# Nanobody variants against a Planctomycetota Hpt domain

The nanobody covered a helical surface of an Hpt domain-containing protein from Planctomycetota, where patches of alanine and glycine lay among charged and polar side chains.

Target sequence: MPVPPNTPGPQSQQSPIVSEFASDPDMAELVALFVQEMPARLASLKASWQSQELSEVQRLAHQIKGASGGYGFSQVGSAAAALEKSLIALSEGSSRSSTDELRSKFDELISLCQRVRT

Starting nanobody, numbered sequentially along its chain: QVQLQESGGGLVQAGSSLRLACAATGSIFSIDLMGWYRQAPGKQRGMVAIILFNGGTEYADSVKGRFTISRDNAKNTVYLQMNSLKPEDTATYYCHAEVDELVDGEEVFAPYWGQGTQVTVSS

Predicted structure:
């Protein structure tokens, strides 16, 4: 069956995601660090995925999970954790995730990371 | 605990070069990101350059083409080569690292900062 013509593709400019700490002046500098660092993390995620370096994708997801949790981006952290968990299961030979499920988790994380703003 | 030690700052004339270095020591499980931030008097601290473990980089627009960040993962050391320095580059430069630490068997995100090294560029 053909996919409906209005199936959305990757979206980089949906609503911005701001930190849960956005109104805390003590956290403002740290939140800005996370946002400033995200382009490098995104580029590395995409490159590692494209080259099928799944162990590096797992490492990057782990790091995004930790940093996003520390700076109040829990939606990003949850998506990173889901991808990391699936990749750990795959590397241990216990994965039941399909290629489509893994790709869906990767795409979700990329989409969310593209939307973070101060 | 992790400690960051900067070196290489100083007073130079415009157009000169400097190279900053920063070594991370202590209880490190792994280092994700290292970088350099700077703060001039009366300004907020801002990113200059960062580098991920795998070599991915990002630069502030004001330094692109003049500054180069690199890292030596074996020494847990990050470098900033600063060429064509301008008076506007005058600031305290802070080393930054984001590490995973083991705390009671769990990997925990922990950001660290150095004490800063002064770079002064005279016209």
């Amino acid at each position: 069956m053909p996919v409906p013509p209005n199936t959305p593709g990757p979206q980089s400019q949906q609503s911005p995601i701001v930190s849960e700490f956005a109104s805390d002046p003590d956290m403002a500098e740290l939140v800005a660090l996370f946002v400033q660092e995200m382009p490098a993390r995104l580029a590395s995620l995409k490159a590692s995925w494209q080259s099928q370096e799944l162990s590096e994708v797992q490492r990057l997801a782990h790091q995004i999970k930790g940093a996003s949790g520390g700076y109040g981006f829990s939606q990003v952290g949850s998506a990173a954790a889901a991808l990391e968990k699936s990749l750990i299961a795959l590397s241990e030979g216990s994965s039941r995730s399909s290629t489509d499920e893994l790709r869906s988790k990767f795409d979700e994380l990329i989409s969310l990371c593209q939307r973070v703003r101060t | 605990q992790v400690q960051l030690q900067e070196s290489g700052g100083g007073l130079v004339q415009a157009g000169s070069s400097l190279r900053l270095a920063c070594a991370a020591t202590g209880s490190i499980f792994s280092i994700d990101l290292m970088g350099w931030y700077r703060q001039a008097p009366g300004k907020q601290r801002g990113m200059v350059a960062i580098i991920l473990f795998n070599g991915g980089t990002e630069y502030a627009d004001s330094v692109k083409g003049r500054f180069t960040i690199s890292r030596d993962n074996a020494k847990n050391t990050v470098y900033l080569q600063m060429n064509s320095l301008k008076p506007e580059d005058t600031a305290t430069y802070y080393c930054h690292a984001e590490v995973d630490e083991l705390v009671d068997g769990e990997e925990v995100f922990a950001p660290y900062w150095g004490q800063g090294t002064q770079v002064t560029v005279s016209s």

All structures and substitution effects came from computational prediction, and none was measured.

## Design 1

Changing binder glutamate 58 to phenylalanine and phenylalanine 109 to glutamine was predicted to destabilize the complex greatly. Framework Glu58 had rested against target Pro39, and Phe109 in CDR3 had covered target Gly66, Ala67 and Tyr71. The variant had no reliable pose to show which change mattered.

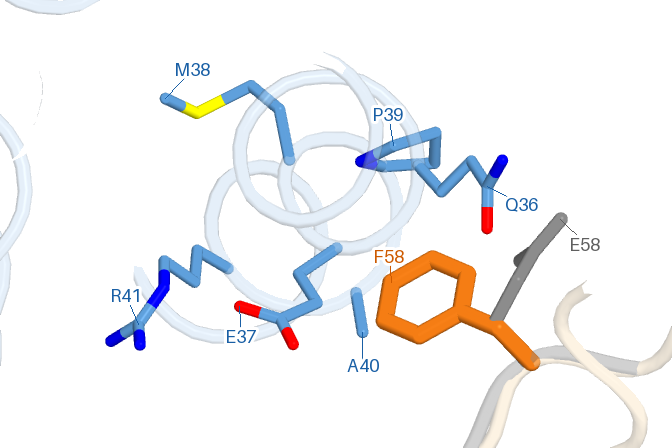
Glutamate 58 to phenylalanine, overlaid on the earlier pose near Pro39, with the old side chain gray, the new one orange and target residues blue. Only one of the repeated predictions is pictured each time, with dashes for its possible hydrogen bonds; a bond that most other predictions lack is treated as absent in the text.

## Design 2

With leucine 52 to phenylalanine and proline 111 to isoleucine, the nanobody ranked far worse than the start. Leu52 in CDR2 had sat against target Ala40 and Arg41, while Pro111 in CDR3 grazed target Tyr71. A ring at 52 may have crowded the helix, but the variant's placement was uncertain.

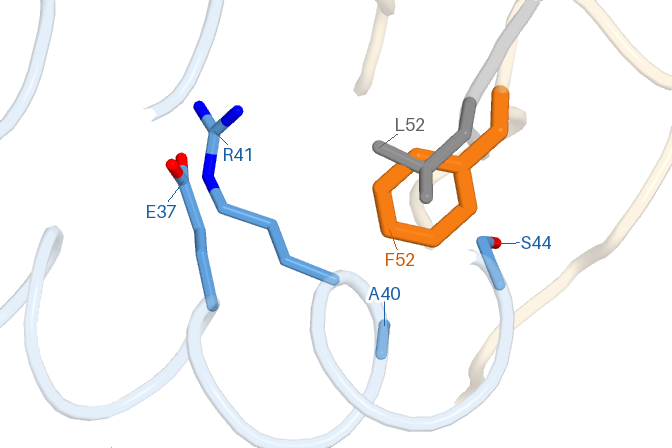
Leucine 52 to phenylalanine beside target Ala40 and Arg41.

## Design 3

Serine 30 to asparagine in CDR1 and phenylalanine 53 to arginine in CDR2 were expected to reduce affinity sharply. Both original residues had only brushed target Arg59. Repulsion between the arginines was plausible, though no dependable structure emerged to support it.

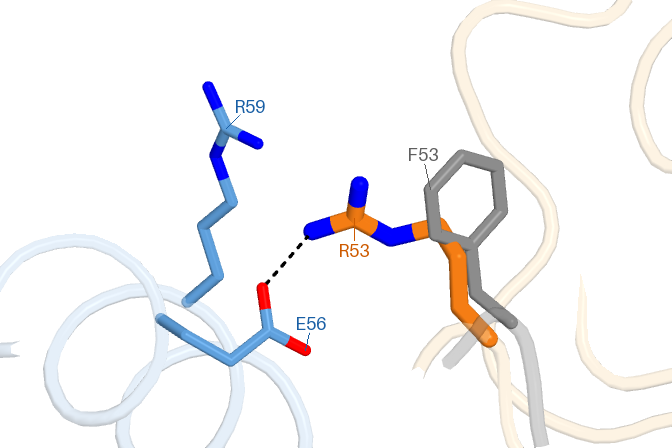
Phenylalanine 53 to arginine near target Glu56 and Arg59.

## Design 4

Aspartate 32 to asparagine and asparagine 54 to histidine weakened the modelled interaction. Asp32 in CDR1 had formed a salt bridge with target Arg41, which a neutral amide cannot reproduce. Asn54 in CDR2 had hydrogen-bonded to target Ser44 and Glu56. The new contacts could not be assigned.

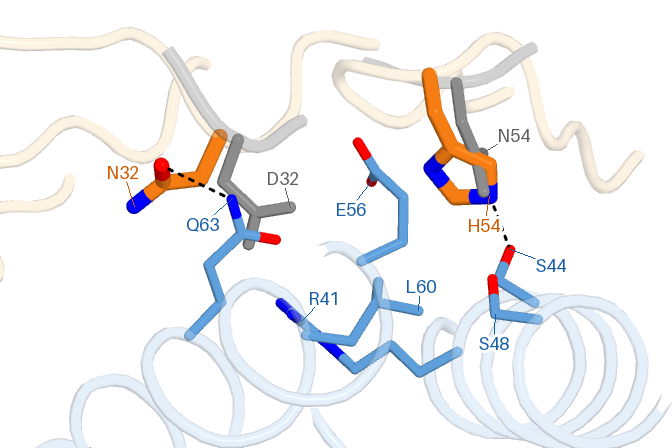
Aspartate 32 to asparagine and asparagine 54 to histidine, with target Arg41, Ser44 and Glu56.

## Design 5

The variant carrying isoleucine 50 to tyrosine and asparagine 54 to alanine was predicted to bind far worse. Ile50 in CDR2 had fitted against target Glu37 and Ala40, where tyrosine may have been too bulky, and alanine lacked the hydrogen-bonding amide of Asn54. The pose was unresolved.

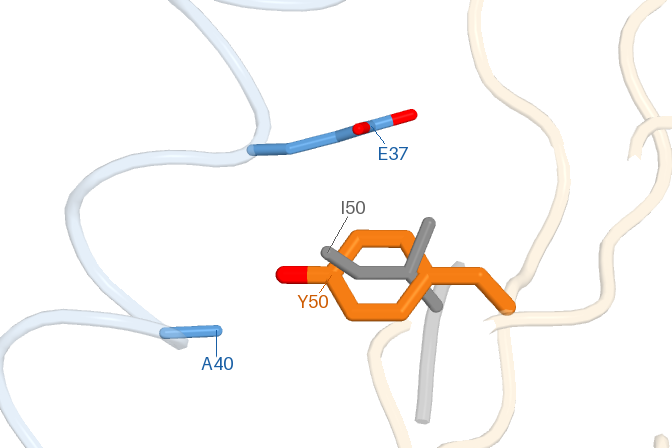
Isoleucine 50 to tyrosine beside target Glu37 and Ala40.

## Design 6

Pairing phenylalanine 53 to arginine with glutamate 58 to alanine ranked far worse. The pair put positive charge near target Arg59 and shortened the side chain that had met target Pro39. Without a trustworthy pose, either remained a possible cause.

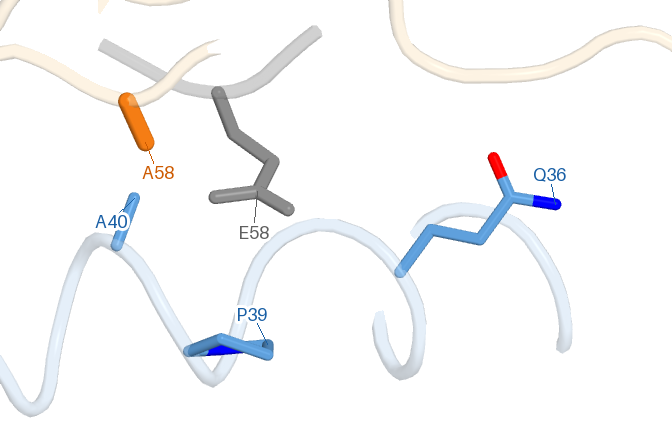
Glutamate 58 to alanine near target Gln36, Pro39 and Ala40.

## Design 7

Binder leucine 33 to valine and phenylalanine 109 to tyrosine left the ranking essentially unchanged. The nanobody nevertheless sat differently. In CDR1, Val33 met target Gly70, whereas leucine had met Glu37. Tyr109 left the patch around target Gly66 for Lys65, Gly77 and Ala81, hydrogen-bonding to the Lys65 backbone. The start remained the running best.

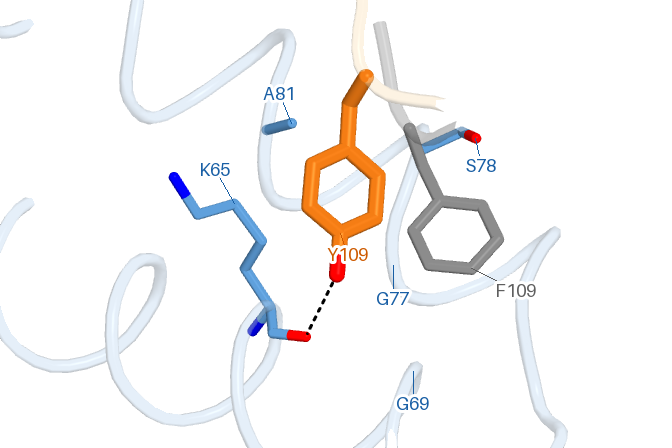
Phenylalanine 109 to tyrosine near target Lys65, Gly77 and Ala81, with the old binder overlaid on the new pose.

## Design 8

After binder leucine 33 to glutamate and phenylalanine 53 to arginine, the modelled interaction became much weaker. No convincing pose resulted, but in the earlier one each substitution would have approached a like charge: binder Glu33 near target Glu37, and binder Arg53 near target Arg59.

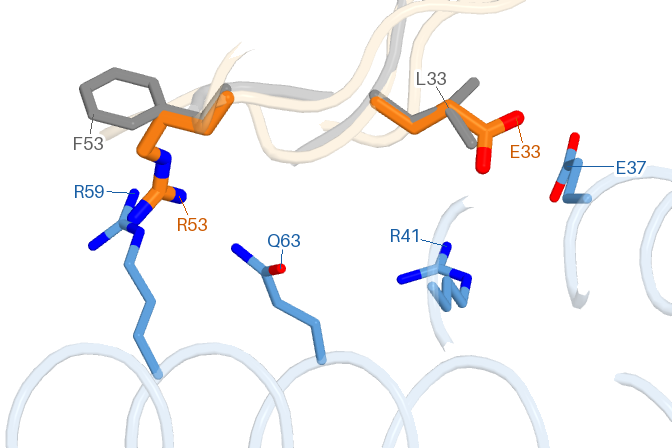
Leucine 33 to glutamate and phenylalanine 53 to arginine, overlaid on the earlier pose near target Glu37 and Arg59.

## Design 9

Two CDR3 substitutions, aspartate 104 to glycine and glutamate 107 to aspartate, were predicted to destabilize the complex. Asp104 had lacked a consistent partner, while Glu107 had hydrogen-bonded to target His62. Shorter reach or a looser loop could have been responsible, although the variant could not be placed reliably.

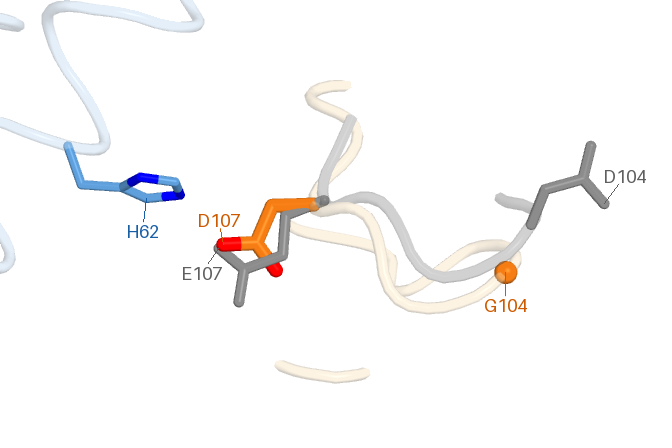
Aspartate 104 to glycine and glutamate 107 to aspartate, with target His62.

## Design 10

Glutamate 58 to glutamine and phenylalanine 109 to tryptophan were expected to enhance affinity greatly, and this design became the running best. Where Glu58 had touched target Pro39, Gln58 lay against Ala40 and hydrogen-bonded to the target backbone at Gln36 and Ala40. An amide can donate hydrogen bonds to backbone carbonyls, which a carboxylate cannot.

Trp109 covered target Gly66, Ala67 and Tyr71 as phenylalanine had, and its broader ring probably suited the room left by glycine and alanine. Elsewhere, binder Phe53 gained contact with target Glu56 and Leu60, while binder His96 lost its hydrogen bond to target Glu37. Neither substitution could be credited alone.

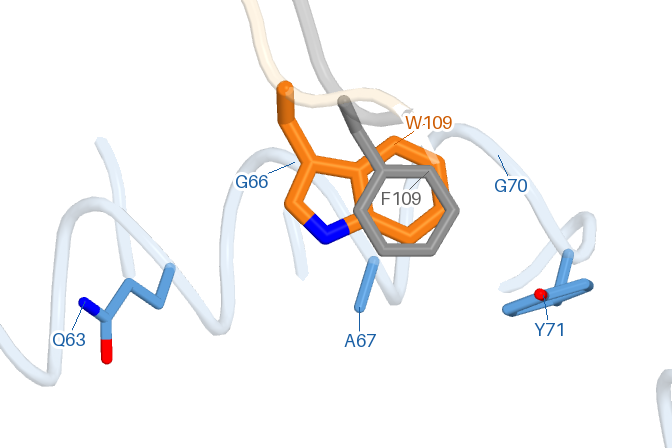
Phenylalanine 109 to tryptophan beside target Gly66, Ala67, Gly70 and Tyr71.

## Design 11

Adding phenylalanine 53 to tyrosine and proline 111 to isoleucine ranked worse than the new running best. Phe53 had contacted target Glu56, Arg59, Leu60 and Gln63, but Tyr53 kept only Arg59, suggesting that the hydroxyl fitted poorly. Ile111 reached target Leu30, whereas proline had skimmed Tyr71. Binder Arg45 and Met47 also lost backbone hydrogen bonds to the target.

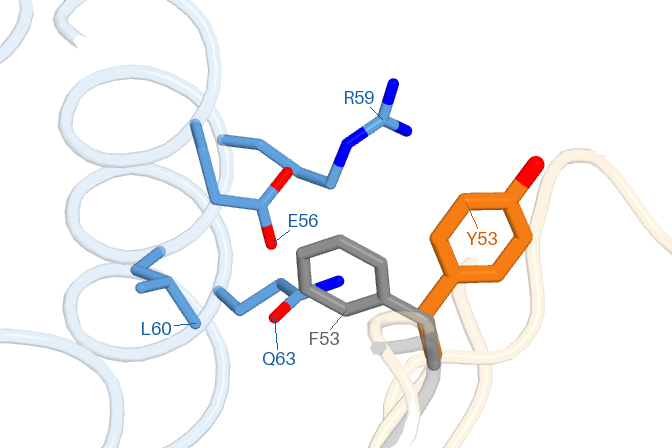
Phenylalanine 53 to tyrosine among target Glu56, Arg59, Leu60 and Gln63.

## Design 12

Isoleucine 31 to tyrosine and glycine 56 to tyrosine were predicted to stabilize the complex, and both were carried forward. Position 31 in CDR1 kept its backbone hydrogen bond to target Arg59. In CDR2, Tyr56 lay across target Ala43 and Ser44, where glycine had made no lasting contact, and binder Asn54 gained a hydrogen bond to Ser44. The added coverage plausibly helped, though neither substitution was tested alone.

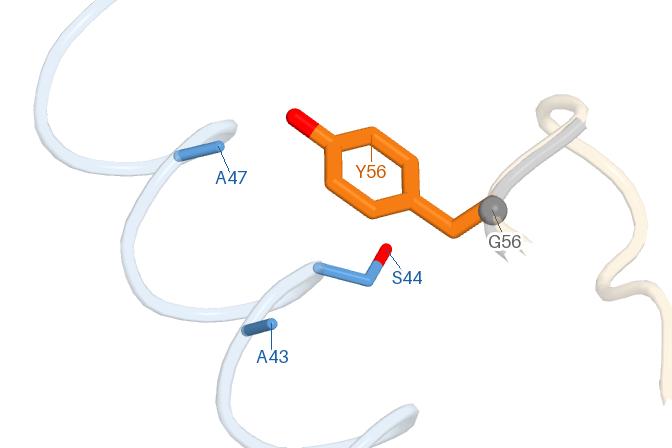
Glycine 56 to tyrosine beside target Ala43, Ser44 and Ala47.

## Design 13

With leucine 52 to tryptophan and tryptophan 109 to threonine, the nanobody was predicted to bind far worse than the running best. Its position became uncertain. Tryptophan may have overfilled the space leucine occupied at target Ala40, and threonine was probably too small to span target Gly66, Ala67, Gly70 and Tyr71.

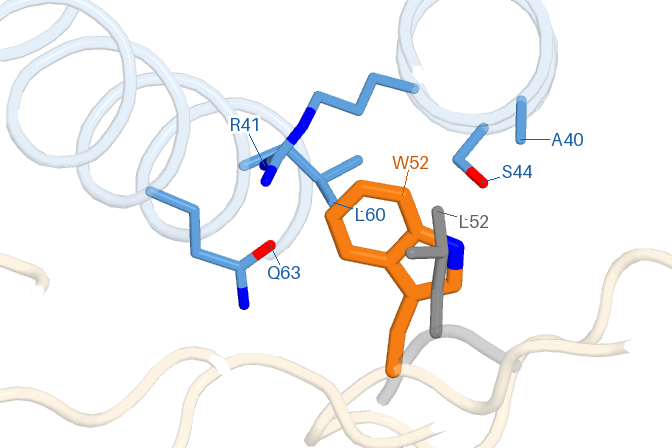
Leucine 52 to tryptophan near target Ala40, Arg41 and Ser44.

## Design 14

Phenylalanine 53 to tyrosine with glutamine 58 to serine made the modelled interaction far weaker. Tyr53 gained a hydrogen bond to target Glu56 but lost contact with Leu60. Ser58 scarcely reached target Ala40, apparently too short to make glutamine's bonds to the target backbone.

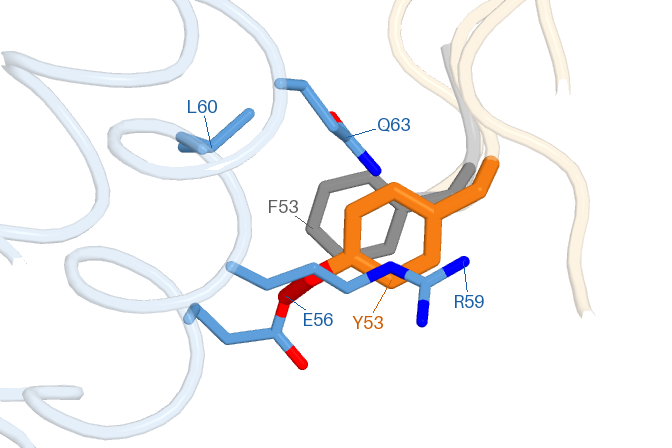
Phenylalanine 53 to tyrosine, with target Glu56, Arg59, Leu60 and Gln63.

## Design 15

Tyrosine 56 to phenylalanine and tryptophan 109 to glutamine were expected to reduce affinity. Phe56 still covered target Ala43 and Ser44. Gln109 stayed against target Gly66 and Ala67 and made backbone hydrogen bonds with Gly66 and Tyr71, but lost the ring's packing against Gly70 and Tyr71. Polar bonds seemingly did not replace that surface, although binder Tyr31 also lost its bond to target Arg59.

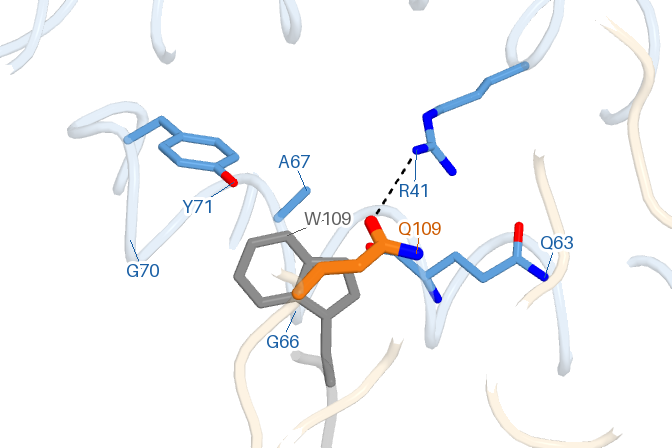
Tryptophan 109 to glutamine beside target Gly66, Ala67, Gly70 and Tyr71.

## What the predictions favored

Design 12 was the best overall and ranked far better than the start, carrying Tyr31, Tyr56, Gln58 and Trp109.

Final sequence: QVQLQESGGGLVQAGSSLRLACAATGSIFSYDLMGWYRQAPGKQRGMVAIILFNGYTQYADSVKGRFTISRDNAKNTVYLQMNSLKPEDTATYYCHAEVDELVDGEEVWAPYWGQGTQVTVSS

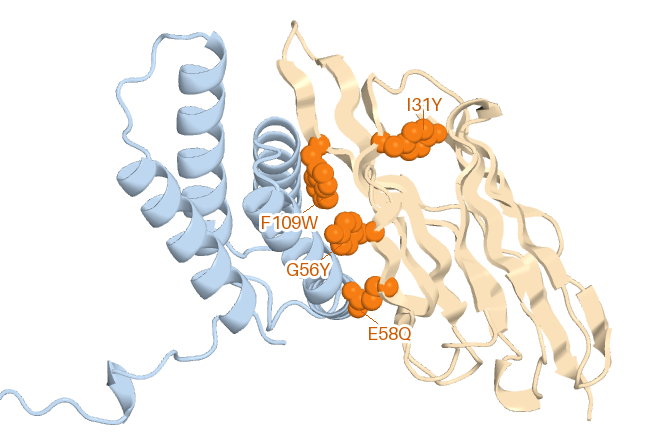
The final complex, with the target pale blue, the binder pale orange and side chains differing from the start as orange spheres.

The predictions favored aromatic binder residues over the target's small side chains: tryptophan at 109 across Gly66, Ala67 and Gly70, and a ring at 56 over Ala43 and Ser44. They also favored phenylalanine at 53 against target Leu60, glutamine at 58 reaching the target backbone, and aliphatic residues at 50 and 52 around target Ala40. Polar support came from binder Tyr37, Asn54, Glu98 and Asp100, which met target Glu37, Ser44, Arg41 and His62, respectively.

Because substitutions came in pairs, individual penalties remained inferences. The predictions argued against aromatic bulk at binder positions 50 and 52, arginine or tyrosine at 53, glutamate at 33, replacing Asn54, shortening residue 58, and giving up the ring at 109.